The target is a bacterial type I restriction modification DNA specificity domain-containing protein, possibly a single domain of it.

Target: MEDLQLICDTYIEDLIKKEPLKALRPYIKSIDTRNKDGSVKLFQGVSNNKHFMTPKQIGKNIFSAKVVKKGQFAYNRATTRNGEKISIAYRTEDTCCVSSAYQVFEITKKDELLPEFLLMFFKRTEFDRYARFKSEGSAHEFFDFENMCRVKLPIPSIEKQEAIVTIYHTLEARKKINEQLKASIKPLCPVLMKGVVASMEIQTVES

Starting nanobody, numbered sequentially like the target: DVQLVESGGGLVQPGGSLRLSCAASESISSVYSLAWYRQGPGEQRELVAVIYRFIGSDYADSVKGRFTISRDNAKNMVYLLMSNLRPEDTAVYYCNRLARTPWGQGTQVTVSS

In silico complex, binder last:
């Protein structure tokens, strides 16, 4: 598992190193759609594990909430100095709202930049460090949309993007399966140990 | 190489529906993102819908809510279900691997009363 992960990470890093870097600016646009009529009822936040989640708190002003549609990214502009990862995710489900603290954007050149390739880049530790570093120079520790536009990444051909996405997806699927197996096994370990102890106690009493 | 063949076009009244089909010469739905494009008279070809391998689908703003892209990996088929059709949806529709050459023949959709 770790050997395969290292090989795949090395290949992806080598590709990034070999490709010319391009700024995101021509590939994305800011979206500022507000829930003015309150018609969008589903409120969500974005975790630092890079997915949408049920928020711990919903703000009082629901009409200023930003609408996030399927196919859009949302990230929390506020960063912290306490080591948190940037909270960014891609919306694959029905329309929701996020707090006004978030930035919403979408890819404009959809046949030149795959959203999963871009999401893969955002999930890297290197991006979390970059976003935090750029926000630390501001009075409010914000990673605003202008900072997002200045992000540079390799944007290879669609074919290469699809190949890289395949490698990444395979690794993530294996990690998820491993985590699910661990969660299923953990409850059984105490039961199995109790069974072993009970068997030993029965043998001791009988003998 | 991979061949993509479009079908299912026709003449339909405004408000009507059509389902376009895209047949692949080999099993490619699980390997590539697939898309529908269209080209109206005198216009440039534009992306209409895309279905990604792992994270769902996306649409041009002009068709969002009216069109649905889907795929059947077992049959090597991609579909575009078009609902509530308008005259401005009149075009030749193409199935493609995100603007890769060569393009297929396309299938004509004409929306008129």
């Amino acid at each position: 598992m770790e050997d395969l992960q290292l090989i795949c990470d090395t290949y992806i890093e080598d590709l990034i190193k070999k490709e010319p870097l391009k700024a995101l600016r021509p590939y994305i646009k800011s979206i500022d759609t507000r829930n003015k009529d309150g018609s969008v009822k589903l409120f969500q936040g974005v975790s630092n594990n890079k997915h949408f989640m049920t928020p711990k708190q919903i703000g009082k002003n629901i009409f200023s909430a930003k609408v996030v549609k399927k196919g859009q990214f949302a990230y929390n502009r506020a960063t912290t100095r306490n080591g948190e990862k940037i909270s960014i995710a891609y919306r694959t489900e029905d329309t929701c709202c996020v707090s006004s603290a978030y930035q919403v954007f979408e890819i404009t050149k959809k046949d030149e930049l795959l959203p999963e390739f871009l999401l893969m880049f955002f999930k890297r530790t290197e991006f979390d460090r970059y976003a935090r570093f750029k926000s630390e120079g501001s009075a409010h520790e914000f990673f605003d949309f202008e900072n997002m536009c200045r992000v540079k990444l390799p944007i290879p051909s669609i074919e290469k993007q699809e190949a890289i996405v395949t490698i990444y997806h395979t690794l993530e699927a294996r990690k998820k399966i491993n985590e699910q197996l661990k969660a299923s096994i953990k409850p059984l370990c105490p039961v199995l140990m109790k069974g072993v102890v009970a068997s030993m106690e029965i043998q001791t009493v009988e003998s | 190489d991979v061949q993509l063949v479009e079908s299912g076009g026709g003449l339909v009244q405004p408000g009507g529906s059509l389902r376009l089909s895209c047949a692949a010469s080999e099993s490619i739905s699980s390997v590539y993102s697939l898309a529908w494009y269209r080209q109206g008279p005198g216009e440039q070809r534009e992306l209409v819908a895309v279905i990604y391998r792992f994270i769902g689908s996306d649409y041009a703003d002009s068709v969002k809510g009216r069109f649905t892209i889907s795929r059947d990996n077992a049959k090597n088929m991609v579909y575009l279900l078009m609902s509530n059709l308008r005259p401005e949806d009149t075009a030749v529709y193409y199935c493609n691997r995100l603007a890769r050459t060569p393009w297929g023949q396309g299938t004509q959709v004409t929306v008129s009363s």

All structures and binding outcomes here came from computation, not experiment.

Design 1 combined Y32F and R53N. Nanobody Y32 had rested against target E162, while R53 hydrogen-bonded to target T166 and the E162 backbone. In the template, the best design so far, these changes shifted predicted binding unfavorably. F32 only grazed E162, and N53 grazed target E116. Nanobody R97 gained a salt bridge to E162, but the shorter asparagine's lost hydrogen bonds may have mattered more.

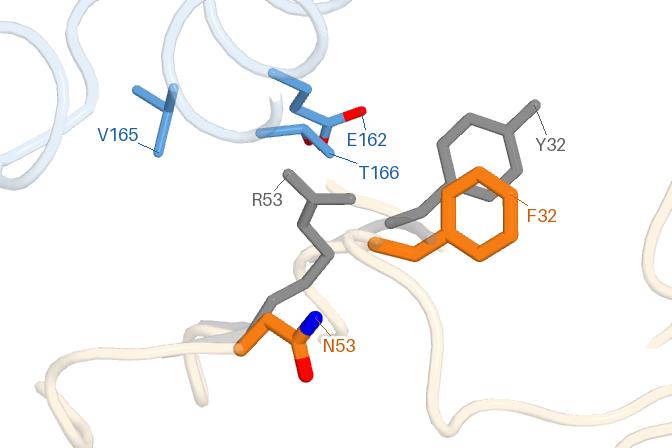
R53N and Y32F near target E162, V165 and T166, with old side chains gray, new ones orange and target residues blue. In every panel, a dashed line is a polar contact in that particular model; only those that persist from model to model count as bonds in the text.

Design 2 paired Y52A with L98K. Y52 had covered target L114 and P115, and L98 lay against target D111 and I158. The computed interface rated far worse than the template's. No reliable pose emerged, perhaps because both changes removed nonpolar packing.

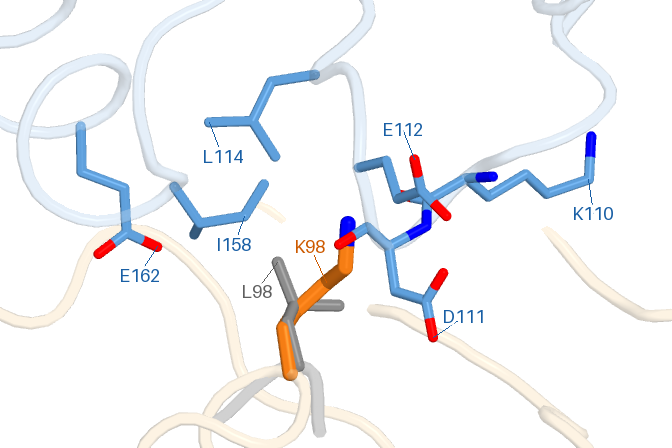
L98K overlaid on the template, near target D111, L114 and I158.

Design 3 carried S33E and R100T. S33 had made a backbone hydrogen bond with target E162, and R100 a salt bridge with target E159. The variant was predicted to bind far less tightly than the template. Its placement was uncertain; adding an acid and removing a base plausibly suited this acidic helix poorly.

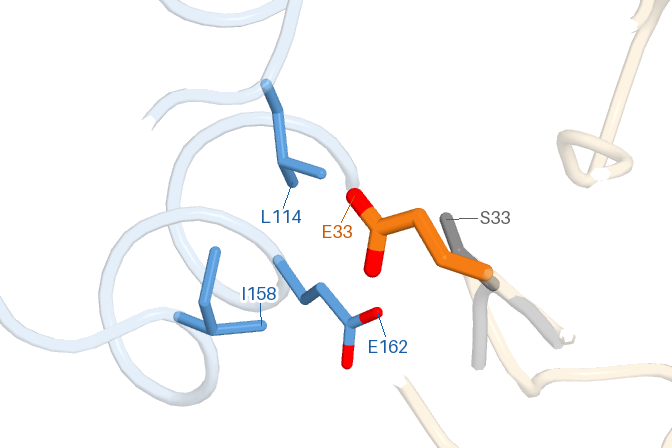
S33E overlaid on the template, near target L114, I158 and E162.

Design 4 introduced S33R and Y52Q, replacing the serine bonded to target E162 and the ring on target L114 and P115. Predicted binding shifted sharply for the worse, with no dependable pose. Arginine matched the local charge, but its bulk or the missing ring may have outweighed that.

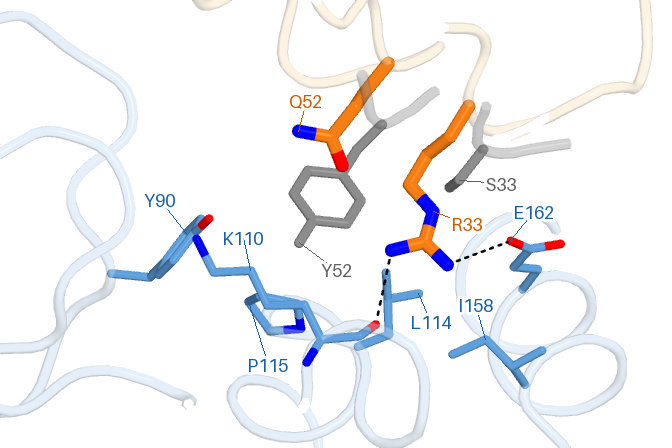
S33R and Y52Q near target L114, P115 and E162.

Design 5 joined Y32F, beside target E162, with I55R. I55 had nestled against target Y90, P115 and E116. The computed interface rated worse than the template's. R55 reached target T92 and formed a salt bridge with E116, while nanobody D61 and K64 paired with target K29 and E106. However, F32 only skimmed E162 and nanobody F54 left E116. The new charge pairs apparently did not repay the lost packing.

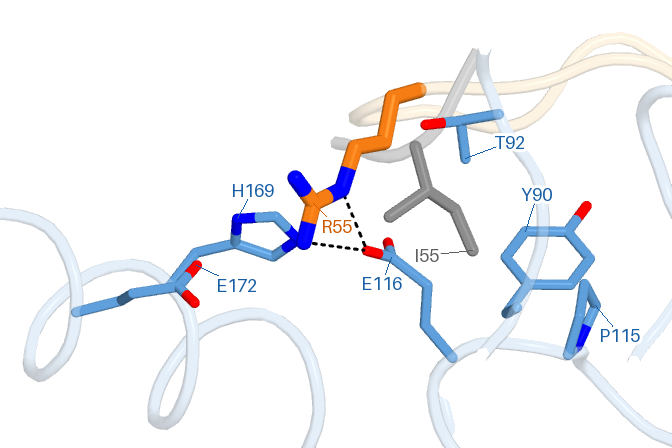
I55R near target Y90, T92, P115 and E116.

Design 6 tried Y52D and I55V, at two residues that shared target P115. The variant was expected to bind much less tightly than the template. It found no convincing pose, possibly because aspartate put charge on a nonpolar patch while valine shortened the neighboring contact.

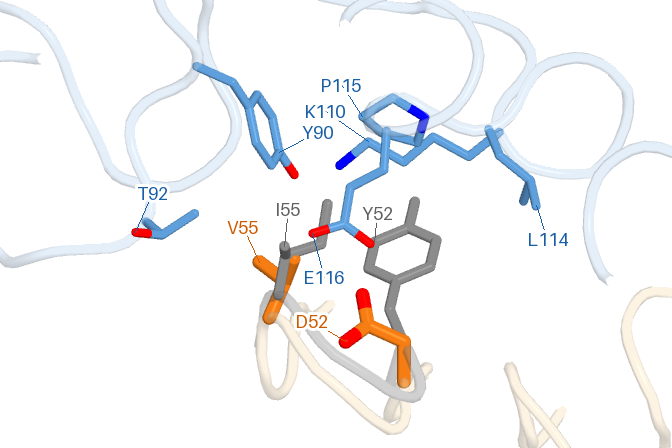
I55V and Y52D near target Y90, L114 and P115.

Design 7 combined Y32W, beside target E162, with Y52V, over target L114 and P115. These changes made predicted binding far weaker and left the pose unresolved. Valine was nonpolar but may have covered too little, or tryptophan may have crowded the helix.

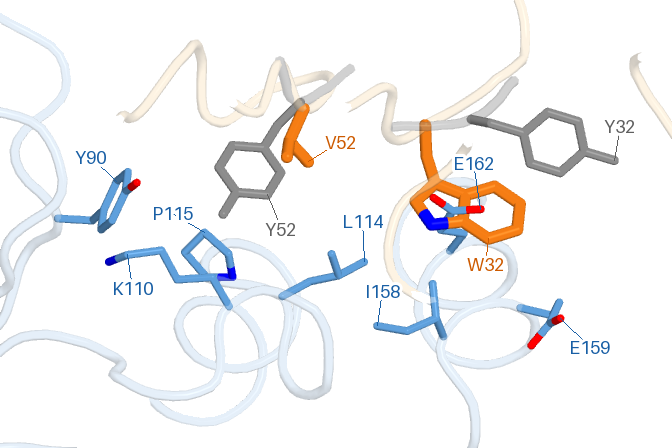
Y32W and Y52V overlaid on the template, near target L114, P115 and E162.

Design 8 used Y52W and R100N, altering the ring on target L114 and P115 and the partner of target E159. The computed interface rated far below the template's, without a trustworthy pose. Either the larger ring or the lost positive charge could have been responsible.

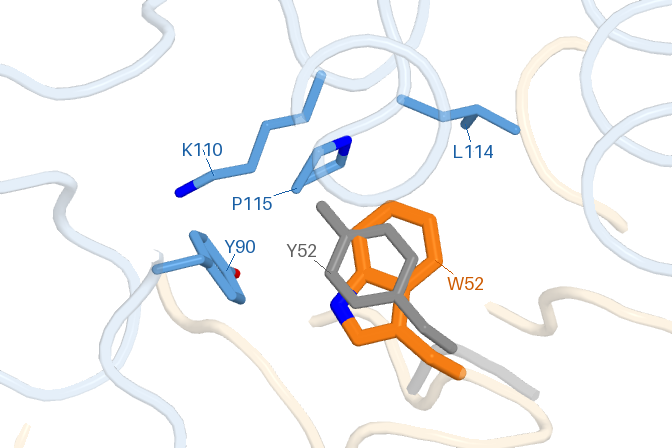
Y52W near target Y90, K110, L114 and P115.

Design 9 brought S29A and F54Y. Nanobody S29 had no steady contact, while F54 touched target E116, V165 and H169. The variant was predicted to bind more tightly than the template, and replaced it. A29 stayed clear of the target, and Y54 kept only H169. Nanobody S33 lost its backbone bond to target E162, but Y32 gained packing on target L114 and V165 and a hydrogen bond to E116. That better-seated tyrosine may explain the gain, though neither change was tested alone.

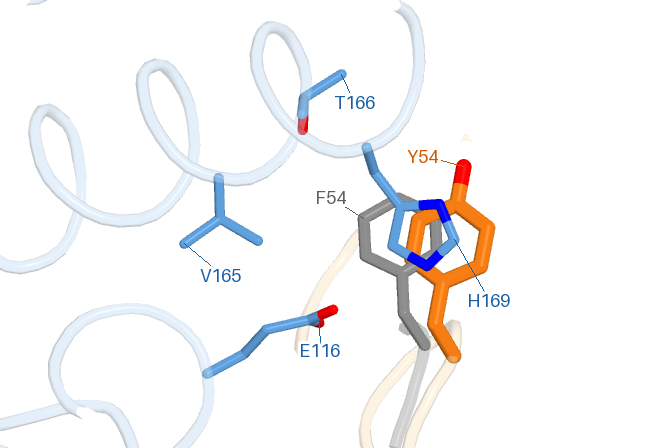
F54Y near target E116, V165, T166 and H169.

Design 10 added V31I and S57P, at positions without steady target contacts. They shifted predicted binding favorably and were carried into the template. Neither new residue made a steady contact either, but nanobody Y32 packed against target E116, A99 met target I158, and R100 regained its salt bridge to target E159. The effect was presumably indirect, perhaps through proline stiffening CDR2 or isoleucine bracing CDR1.

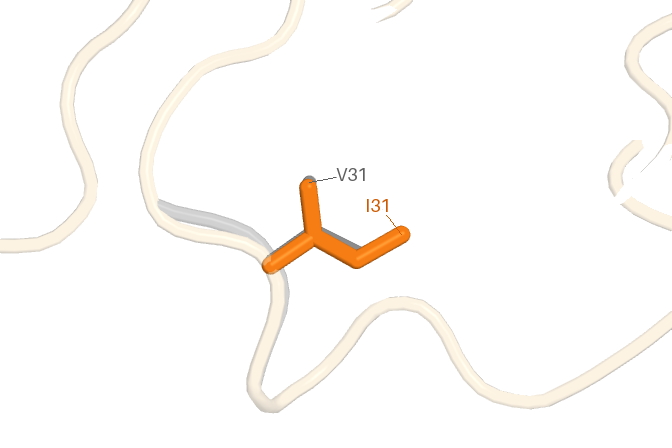
V31I, with no target residue close enough to draw.

Design 11 paired Y54G with L98N. Y54 had leaned on target H169, and L98 on target D111 and I158. The computed interface rated far worse than the template's. No clear pose formed, plausibly because two packing side chains were lost at once.

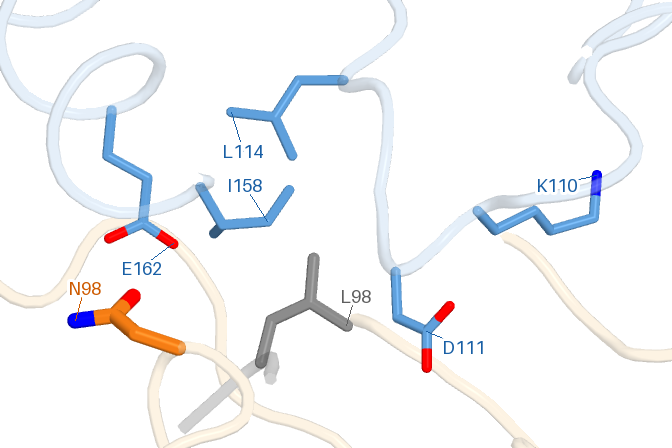
L98N overlaid on the template, near target D111, L114 and I158.

Design 12 carried Y32V and L98S. Y32 now touched target L114, E116, E162 and V165, and L98 still met target D111 and I158. The variant was predicted to bind far less tightly than the template and could not be placed reliably. The smaller side chains probably left gaps, and valine could not hydrogen-bond to E116.

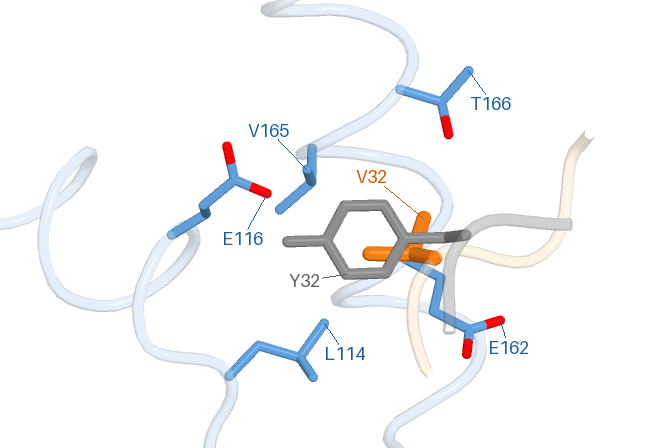
Y32V near target L114, E116, E162 and V165.

Design 13 introduced R53L and Y54G. R53 no longer had a steady contact, while Y54 rested on target H169. Predicted binding moved strongly in the unfavorable direction. Neither replacement engaged the target steadily, and nanobody Y32 lost its packing on target E116. Glycine removed the ring and may also have loosened CDR2.

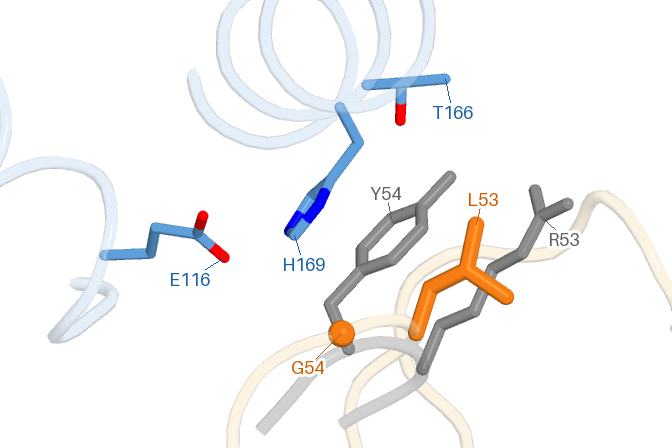
Y54G and R53L near target E116, T166 and H169.

Design 14 combined Y54G, at the contact with target H169, and I55V, where isoleucine touched target Y90, T92, P115 and E116. The computed interface fell far short of the template's, and the pose was uncertain. Trimming adjacent side chains likely left CDR2 too little packing surface.

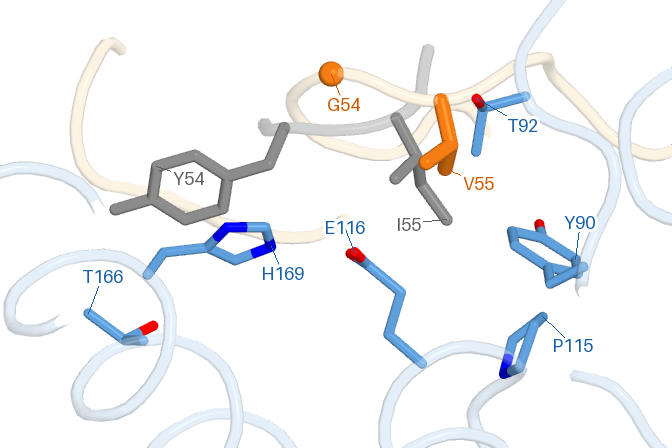
I55V and Y54G near target Y90, P115, E116 and H169.

Design 15 tried L98K and A99K, where both original residues lay against target D111 and I158. The variant was expected to bind far less tightly than the template. K98 hydrogen-bonded to the target K110 backbone, K99 formed a salt bridge with D111, and nanobody Y37 also engaged D111. Both positions lost I158, however, suggesting that polar contacts could not replace that hydrophobic one.

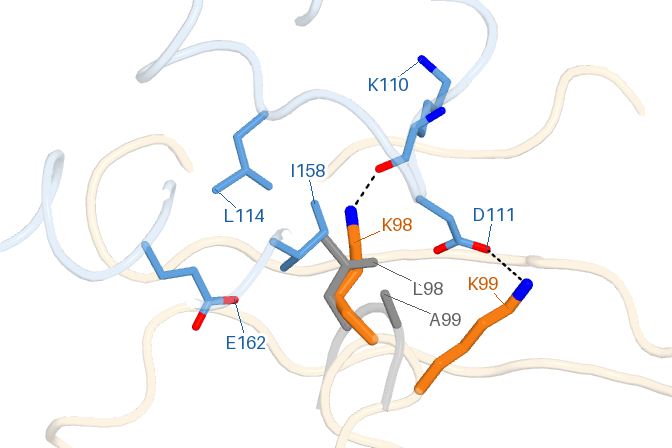
L98K and A99K near target K110, D111 and I158.

Design 16 used Y52F and L98F. Y52 had sat on target P115, and L98 on target D111 and I158. These changes greatly weakened predicted binding. Both phenylalanines kept those partners and nanobody Y37 gained a hydrogen bond to D111, but Y32 lost packing on target E116 and A99 left I158. The bulkier F98 may have displaced its neighbors, though the contacts did not fully explain so large a drop.

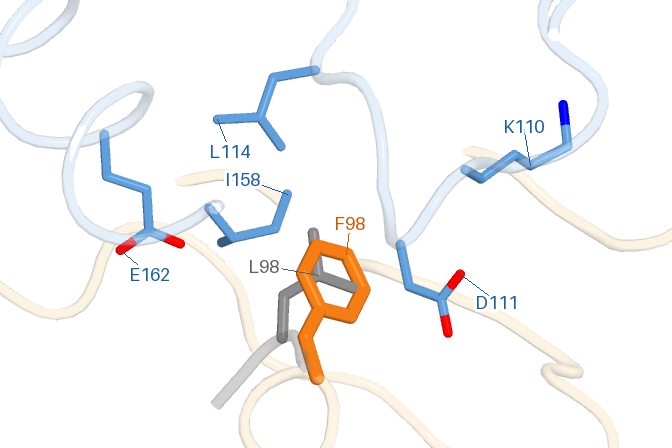
L98F near target D111, L114 and I158.

Design 17 joined Y32M with L98F, replacing the tyrosine bonded to target E116 and the leucine on target D111 and I158. The computed interface rated far worse than the template's, with no settled pose. Methionine lacked the ring and hydroxyl, and phenylalanine may again have fitted poorly.

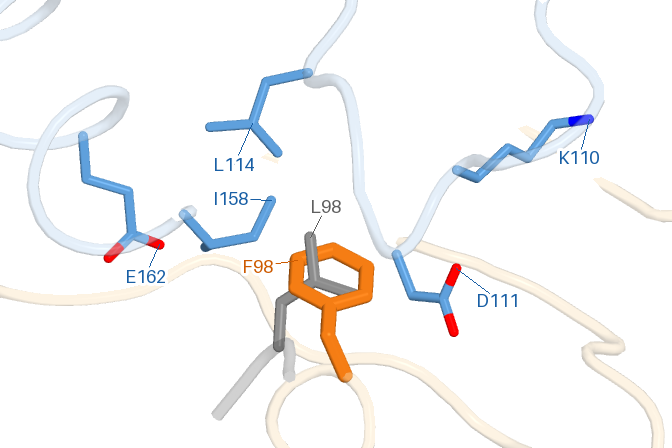
L98F near target K110, D111, I158 and E162.

Design 10 was the best overall, carrying S29A, V31I, F54Y and S57P. Its interface was modelled confidently, and its predicted binding was far better than the starting nanobody's.

Final sequence: DVQLVESGGGLVQPGGSLRLSCAASESIASIYSLAWYRQGPGEQRELVAVIYRYIGPDYADSVKGRFTISRDNAKNMVYLLMSNLRPEDTAVYYCNRLARTPWGQGTQVTVSS

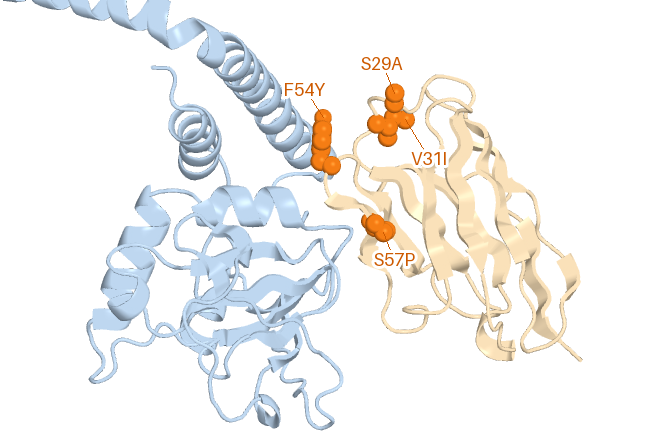
The final complex, with the target pale blue, the nanobody pale orange and changed side chains as orange spheres.

Against this target, the predictions favored close packing bordered by complementary charges. Nanobody Y32 supplied a ring against target L114, E116, E162 and V165, plus a hydrogen bond to E116. In CDR2, the preferred residues were tyrosine at 52 on target P115, tyrosine at 54 on target H169, and isoleucine at 55 against target Y90, T92, P115 and E116. In CDR3, aliphatic L98 and small A99 covered target D111 and I158.

Around that core, basic R97 and R100 and polar S33 suited the target helix bearing E159 and E162. Nanobody D58, D61 and K64 paired with target K110, K29 and E106, respectively, and nanobody L47 packed against K110.

The predictions disfavored shrinking the packing residues, enlarging positions 52 or 98, trading hydrophobic contacts for charges, and removing the positive charge at 100. Because changes always came in pairs, these preferences remained inferences about individual positions.